Scientist: The target is a carboxymuconolactone decarboxylase-like domain-containing protein from Mucorales fungi. Its sequence is: MTTLNFPQDIPHVYRLVEESIDTSSESEEQKLLDKVQVTMRLREGLLKTFIASGFPKTINALQHLSSATPDEVRAHLTNTPIRSEQSWEEVQDQRERGRALFGKIYERHTHRILNNMHTFYPDLAQAALHQLYGPILSETSVINARETSLVVVAGLMAQDLPDQLRGHVYGAIHNGSTKDELNRVEKLVGLLSSHYQVDYKPPSKL

Our starting nanobody, numbered sequentially rather than by an antibody scheme, is: QVQLVESGGGLVQPGRSLRLSCAASGYTSKFVFYAWYRQAPGKQRELVASIINGGGTVYADSVKGRFTISRDNGKNTVYLQMNSLKPEDTAVYYCNVNFNDYWGQGTQVTVSS

The predicted pose of the binder on its target:
């Protein structure tokens, strides 16, 4: 929805999930926690779409999610950044996490890909590692590396970026995704693209 | 590999206090969510208390005002301070981290004369 620029439908998805939680046999306290968890996971997933959607679309998506979030749930959400930058050590830890994630995605190709980006513009390689992979993608306290890869793959499929998509499909498998999960993601992107009447070019191979 | 080690359980008289601890090892990132659950014999596991780092706390109605959940700012450690213990609080207490992702082995709390 975010990458396709239809963030106004996010509240509808939120209400469907909320309804499913409300009809469970759980206690009212557990229902509240389940809603808090889903909201935190949606916030994190939408932030991670930044790599594919860009900042304006990510802002709009998070605004719609915030508007759909009940006050009781909002009161329990974090109001400080999960990504702590209180010391140079914490910043360095984020940078090391990002380099490790990059290496897991691209494995034996890691050095070549980093060198190519450096050749294009040294700041591109640095920005990828220190601004994207470090703080945004490598944070796994809410959404793990497998789930992060699925979010990124979905965004790249929606934008028809086959070279970037291929790398992240392999990276998703390296982070524990199955081919069945990737095929289900492709089907979902195709259904949403058809629903919104958007040109979609499915990847030739996953 | 994440391991959760609970401590502080035991046998106590009604009206007394215990402090449970749960320390995570094998993972260096900070978790966002910590909870204590309990399960009495023949009953379903139930939420006792939860805390979100930088966010809110939730307490079961049966423990509000008596139990306090807290965490160590610098470590992946969560505590449960249990005051004014009642026989109804007798259960195995489980540490839960990152919502349903990681569970401790449980520690027995028994409240009896």
């Amino acid at each position: 929805m975010t990458t396709l620029n239809f963030p106004q439908d996010i509240p509808h998805v939120y209400r469907l999930v909320e309804e499913s939680i409300d009809t469970s046999s759980e206690s009212e306290e557990q229902k509240l926690l389940d809603k808090v968890q889903v909201t935190m996971r949606l916030r994190e997933g939408l932030l991670k779409t930044f790599i594919a959607s860009g900042f304006p679309k990510t802002i709009n998506a998070l605004q719609h999610l915030s508007s759909a979030t009940p006050d009781e749930v909002r009161a329990h959400l974090t109001n400080t950044p999960i990504r702590s930058e209180q010391s140079w050590e914490e910043v360095q830890d984020q940078r090391e996490r990002g380099r490790a994630l990059f290496g897991k995605i691209y494995e034996r190709h890691t050095h070549r890909i980093l060198n190519n980006m450096h050749t294009f513009y040294p700041d591109l390689a640095q920005a990828a590692l220190h601004q994207l992979y470090g703080p945004i993608l490598s944070e796994t306290s809410v959404i793990n590396a497998r789930e992060t890869s699925l979010v990124v793959v979905a965004g790249l499929m929606a934008q028809d970026l086959p070279d970037q998509l291929r790398g992240h499909v392999y990276g998703a498998i390296h982070n524990g995704s199955t081919k069945d999960e990737l095929n289900r993601v492709e089907k979902l992107v195709g259904l949403l693209s058809s629903h919104y009447q958007v040109d979609y070019k499915p990847p030739s191979k996953l | 590999q994440v391991q959760l080690v609970e401590s502080g359980g035991g046998l106590v008289q009604p009206g007394r206090s215990l402090r449970l601890s749960c320390a995570a090892s094998g993972y260096t990132s900070k978790f966002v969510f910590y909870a204590w659950y309990r399960q009495a014999p023949g009953k379903q596991r139930e939420l006792v208390a939860s805390i979100i780092n930088g966010g809110g706390t939730v307490y079961a109605d049966s423990v509000k005002g008596r139990f306090t959940i807290s965490r160590d700012n610098g470590k992946n450690t969560v505590y449960l301070q249990m005051n004014s213990l009642k026989p109804e609080d007798t259960a195995v207490y489980y540490c839960n981290v990152n919502f349903n992702d990681y569970w401790g082995q449980g520690t027995q709390v028994t409240v009896s004369s």

Where does it sit?

Colleague: On the target's helical stretch from Glu29 to Met40, its helix and loop from Ala75 to Ser84, and its loop from Thr140 to Val142. All structures and binding effects here are computed, not measured. Each round is compared with the reference, the best design so far.

Scientist: Take Tyr27→Phe/Ile52→Tyr/Val58→Thr. The binder's Tyr27, in CDR1, hydrogen-bonds to target Thr140. In CDR2, Ile52 lies against target Met40, and Val58 against Glu29 and Leu33.

Colleague: That is strongly disfavored by the calculation. No reliable complex emerges, so the three effects cannot be separated.

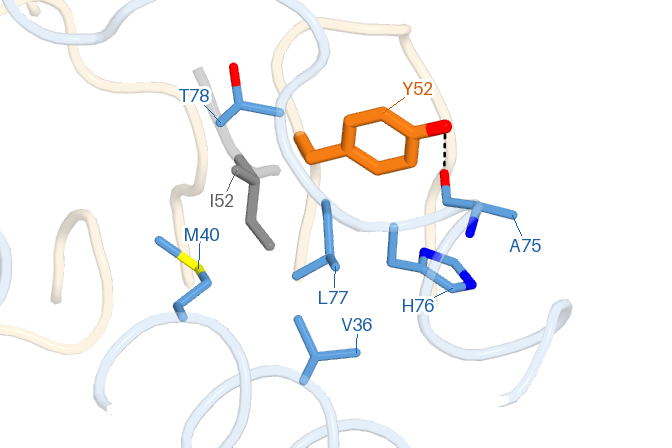
Ile52→Tyr near target Val36, Met40 and His76, with the old side chain gray, the new one orange and target residues blue. Each close-up shows one of several predicted models, with close polar atoms joined by dashes; some don't hold up in repeat predictions, and the text doesn't count them.

Scientist: And Gly54→Phe/Phe99→Ser? Gly54 in CDR2 shares a backbone hydrogen bond with target Asn79, while Phe99 in CDR3 rests on Gln37 and Met40.

Colleague: It is predicted to bind far more weakly, with no trustworthy placement. Serine may give up too much nonpolar surface, or phenylalanine may crowd the loop.

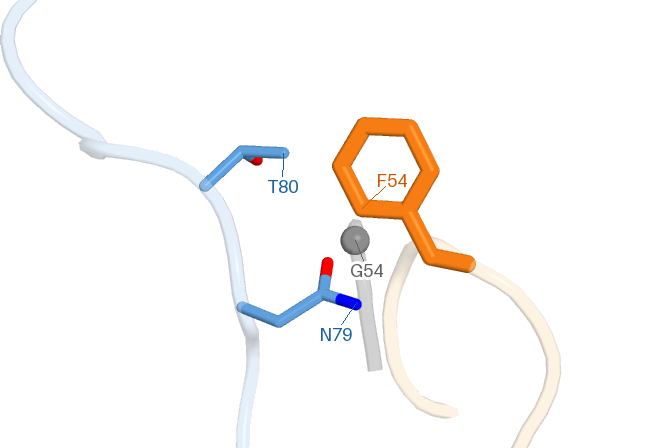
Gly54→Phe beside target Asn79 and Thr80.

Scientist: What about Tyr27→Phe/Ile52→Ala, at the contacts with target Thr140 and Met40?

Colleague: The pair is predicted to be severely damaging, and the binding geometry is uncertain. Losing a hydroxyl or losing bulk against Met40 could each contribute.

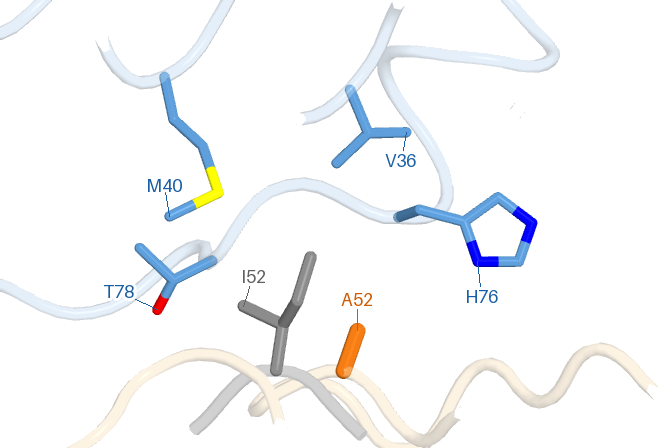
Ile52→Ala with target Val36, Met40, His76 and Thr78.

Scientist: Asn53 in CDR2 only grazes target Thr78. What does Asn53→Glu do?

Colleague: It is expected to reduce affinity. Its backbone bonds to Thr78, but binder Gly54 and Gly56 lose their backbone bonds to target Asn79 and His76, and Ser29 replaces Tyr27 at Thr140. The rearrangement seems to cost more than it returns.

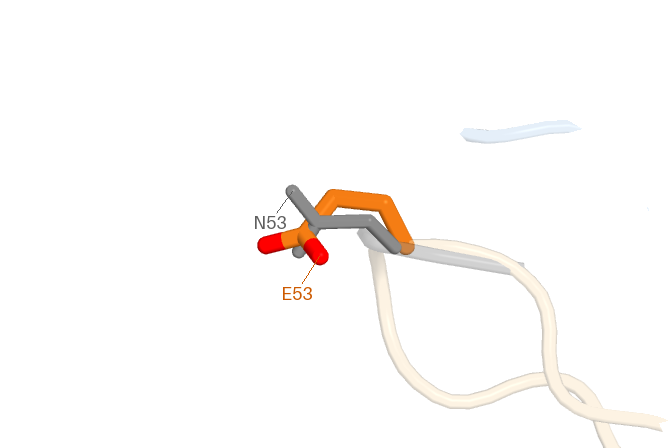
Asn53→Glu, with no target residue close enough to draw.

Scientist: Consider Tyr27→Met/Ser50→Glu/Thr57→His. Tyr27 bonds to target Thr140. In CDR2, Ser50 touches target Leu33 and Thr57 has a backbone hydrogen bond to His76.

Colleague: This is computed to be highly unfavorable, leaving no dependable structure. Burying a carboxylate against leucine is one plausible cost, though nothing isolates it.

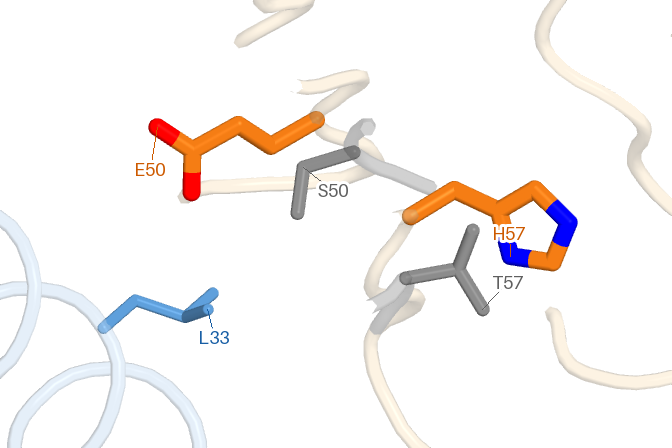
Ser50→Glu/Thr57→His with target Leu33.

Scientist: How about Ser50→Thr/Phe99→Tyr, where the old residues meet target Leu33, and Gln37 and Met40, respectively?

Colleague: The calculation heavily disfavors it and cannot place the binder convincingly. Only a methyl and a hydroxyl are added, so space or polarity may be restrictive here.

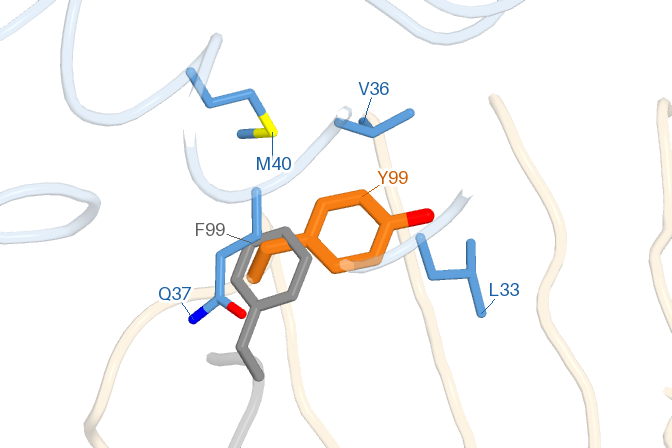
Phe99→Tyr among target Leu33, Val36, Gln37 and Met40.

Scientist: Val58 sits against target Glu29 and Leu33. What happens with Val58→Ile?

Colleague: It is predicted to bind more tightly and becomes the reference. Isoleucine keeps those contacts and reaches target Leu32 and His76. The extra carbon probably fills a largely nonpolar recess, outweighing the loss of binder Gly56's backbone bond to His76.

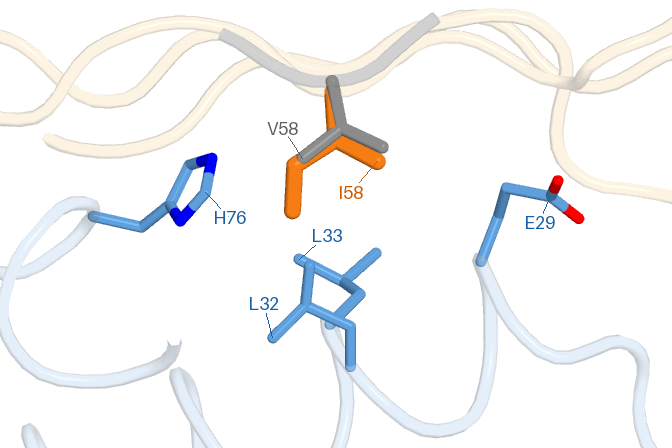
Val58→Ile with target Glu29, Leu32, Leu33 and His76.

Scientist: What of Tyr27→Trp/Asn53→Phe? Tyr27 bonds to target Thr140, and Asn53 skims Thr78.

Colleague: It is predicted to be tolerated, without a gain, so the reference stands. Trp27 hardly reaches Thr140, while Phe53 settles on target Thr80 and Ile82. The new packing may offset the lost bond.

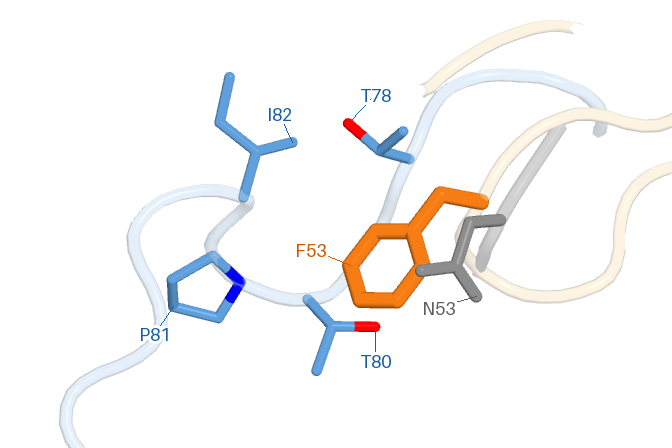
Asn53→Phe beside target Thr78, Thr80, Pro81 and Ile82.

Scientist: Take Phe33→Thr/Gly54→Ala/Phe99→Trp. Phe33 in CDR1 covers target Leu33, Gly54 bonds to Asn79, and Phe99 contacts Gln37 and Met40.

Colleague: Together they are expected to reduce affinity. Ala54 keeps a backbone bond to Asn79 and Trp99 extends to target Leu33, but Thr33 has no lasting contact. Losing that ring may be the cost, though the mutations are confounded.

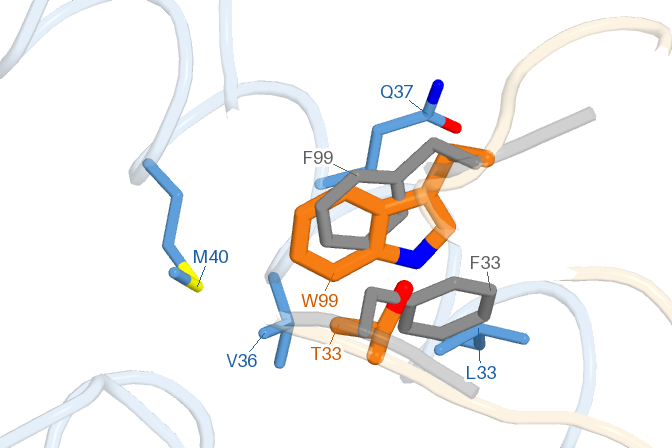
Phe99→Trp/Phe33→Thr with target Leu33, Val36, Gln37 and Met40.

Scientist: In CDR1, Ser29 hydrogen-bonds to target Arg97, and Phe31 has no persistent contact. How does Ser29→Pro/Phe31→Ile fare?

Colleague: It is favored by the calculation and is carried forward. Pro29 brushes target Thr140 and Ser141, and Ile31 stays off the target. Binder Lys30 now bonds to the backbone of target Ile82 and, through its own backbone, to Ser141. Proline restricts backbone motion, so the pair may hold the loop in a useful shape.

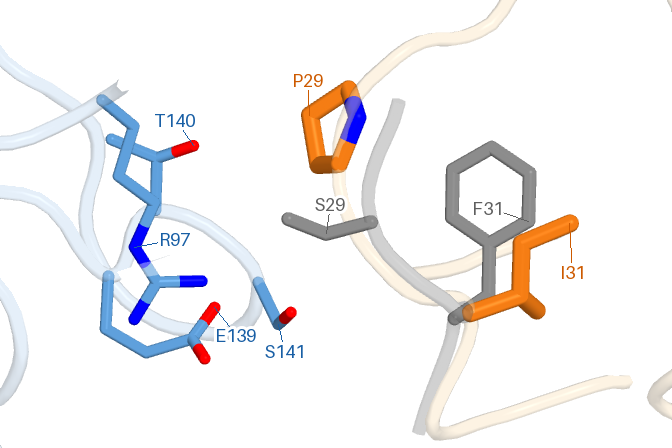
Ser29→Pro/Phe31→Ile near target Arg97, Glu139, Thr140 and Ser141.

Scientist: Asn53 now has a backbone bond to target Thr78. And Asn53→Ser?

Colleague: Predicted affinity is essentially unchanged, and the reference stays. Serine makes only glancing contact with Thr78, suggesting that bond contributes little.

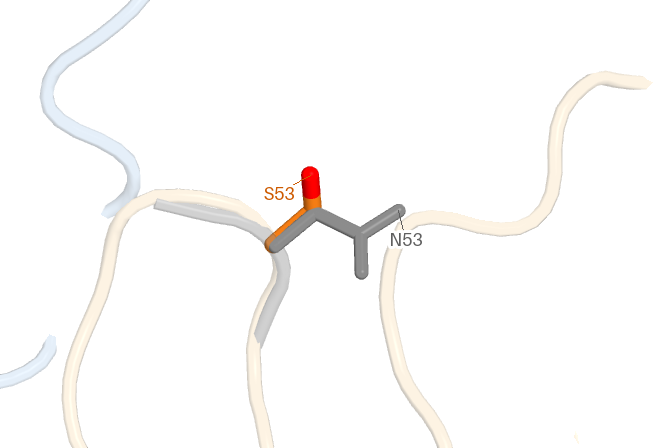
Asn53→Ser, with no target residue within drawing range.

Scientist: What about Phe33→Tyr/Gly54→His/Asn98→Ser? Phe33 meets target Leu33, Gly54 bonds to Asn79, and Asn98 in CDR3 bonds to the backbone of Ser141.

Colleague: The set is computed to be neutral and is not kept. Tyr33 hydrogen-bonds to target Gln37, His54 retains the Asn79 bond and touches Thr80, and Ser98 disengages. Gains and losses may cancel. Position 54 can apparently accept a ring in this setting.

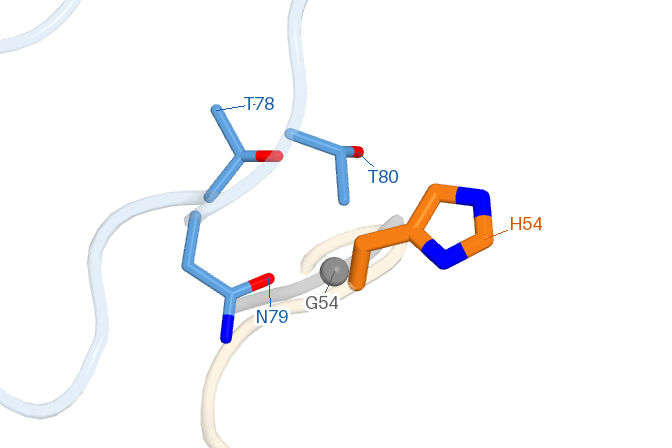
Gly54→His beside target Thr78, Asn79 and Thr80.

Scientist: Consider Gly56→Val/Phe99→Ile. Gly56 in CDR2 lightly touches target His76, and Phe99 now spans Leu33, Gln37 and Met40.

Colleague: It is predicted to bind much more weakly. Val56 presses on His76, while Ile99 leaves Leu33 and Met40, keeping Gln37 and reaching target Arg41. Binder Lys30 and Gly54 lose their bonds to Ser141 and Asn79. Poorer helix coverage and a disturbed CDR2 may both matter.

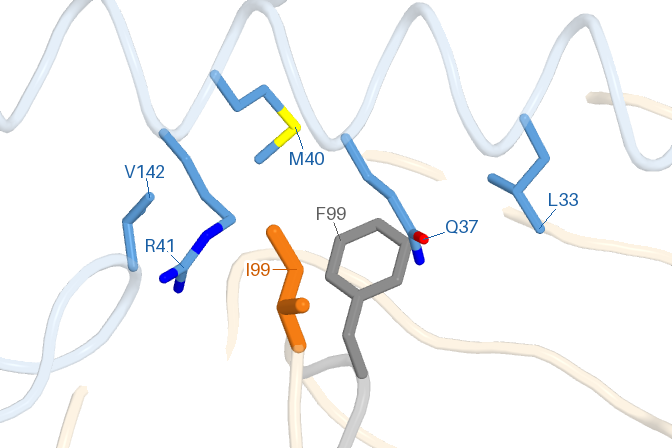
Phe99→Ile with target Leu33, Gln37, Met40, Arg41 and Val142.

Scientist: And Phe33→Leu/Gly54→Ser/Ile58→Val? Phe33 rests on target Leu33, Gly54 bonds to Asn79, and Ile58 contacts Glu29, Leu32, Leu33 and His76.

Colleague: This is expected to reduce affinity sharply. The binder's Leu33 scarcely meets the target's Leu33, Ser54 loses the Asn79 bond, and Val58 holds only Glu29. Undoing the isoleucine probably explains part of it, along with the thinner cover over the helix.

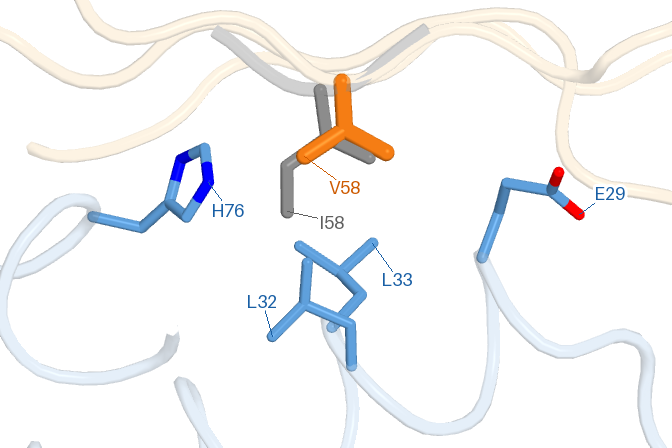
Ile58→Val with target Glu29, Leu32, Leu33 and His76.

Scientist: In CDR2, Gly56 grazes target His76 and Tyr59 grazes Glu29. What does Gly56→Phe/Tyr59→Phe do?

Colleague: It is computed to be unfavorable. Phe56 leans on target Ala75, and Phe59 remains peripheral. The Lys30 and Gly54 bonds to target Ser141 and Asn79 disappear, as in the round with Val56, hinting that bulk at 56 displaces the binder.

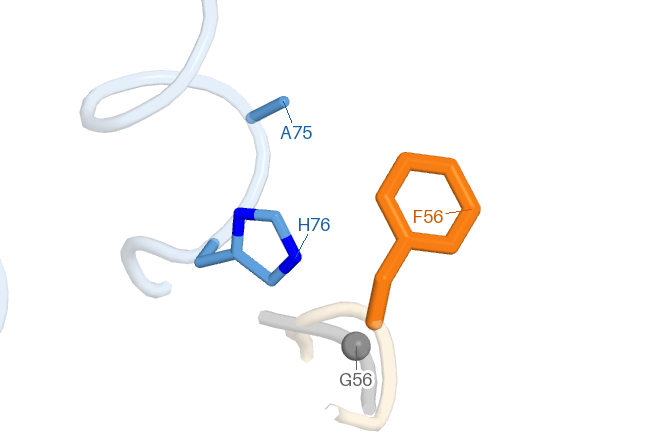
Gly56→Phe beside target Ala75 and His76.

Scientist: What about Phe99→Pro, replacing the ring on target Leu33, Gln37 and Met40?

Colleague: That is predicted to be damaging. Pro99 contacts target Ser141 and Val142 instead, and binder Lys30 and Asn98 lose their bonds to Ser141. Proline probably cannot span the helix face, and may also reshape CDR3.

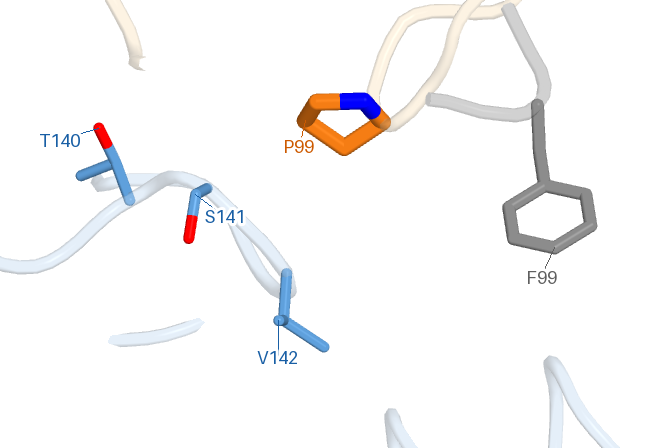
Phe99→Pro near target Thr140, Ser141 and Val142, with the old binder laid onto the new pose.

Scientist: Take Val32→Ile/Phe99→Trp/Asn100→Thr. Val32 in CDR1 touches target Ile82 and Ser141, Phe99 covers Leu33, Gln37 and Met40, and Asn100 in CDR3 has no stable contact.

Colleague: It is expected to enhance affinity and becomes the reference. Ile32 adds target Met40, Trp99 covers the same residues as phenylalanine, and Thr100 stays clear. Binder Gly55 gains a backbone bond to His76, while Gly54 loses its pairing with Asn79's backbone. Fuller nonpolar packing is a likely reason, but no mutation earns credit alone. Trp99 also appeared in a disfavored set, so its neighbors seem to matter.

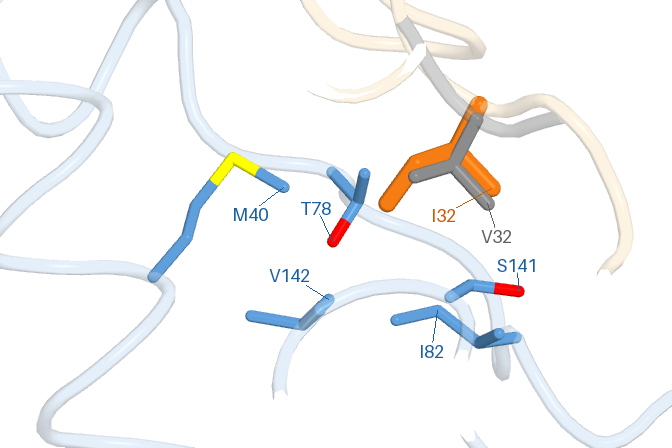
Val32→Ile with target Met40, Thr78, Ile82, Ser141 and Val142.

Scientist: Which design is best overall?

Colleague: That one, carrying Ser29→Pro/Phe31→Ile/Val32→Ile/Val58→Ile/Phe99→Trp/Asn100→Thr. It is predicted to bind far more tightly than the start, with a confidently modelled interface. Its sequence is: QVQLVESGGGLVQPGRSLRLSCAASGYTPKIIFYAWYRQAPGKQRELVASIINGGGTIYADSVKGRFTISRDNGKNTVYLQMNSLKPEDTAVYYCNVNWTDYWGQGTQVTVSS

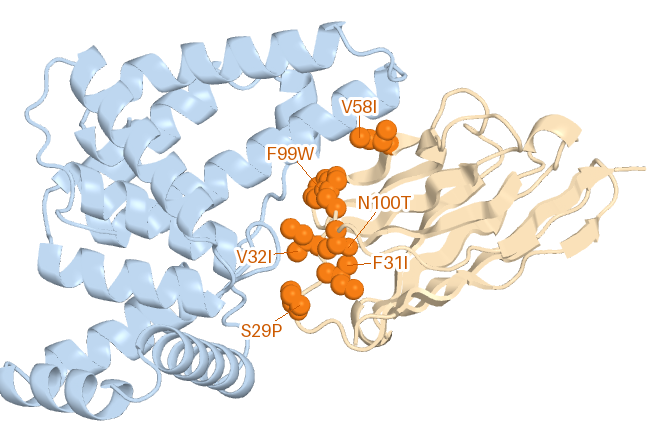
The final complex, with the target pale blue, the binder pale orange and side chains that differ from the start as orange spheres.

Scientist: So what does this target want from a binder?

Colleague: The predictions favor close nonpolar cover over its Leu32, Leu33 and Met40. On the binder, that means isoleucine at 58, the only gain isolated by a single mutation, with Ile32 and Ile52 against Met40, an aromatic ring at 33, and phenylalanine or tryptophan at 99.

Around that core they favor hydrogen bonds: binder Lys30 to target Ile82 and Ser141, in a loop carrying Pro29 and Ile31; Asn98 to Ser141; framework Tyr37 to Gln30; and the backbone of Gly54 and Gly55 to Asn79 and His76. Position 53 accepts serine, and phenylalanine alongside Trp27.

They argue against glutamate at 53 and proline at 99. With less certainty, because the mutations came in groups, they also discourage shrinking 33, replacing Ile52, enlarging Ser50 or Gly56, and putting serine, isoleucine or tyrosine at 99.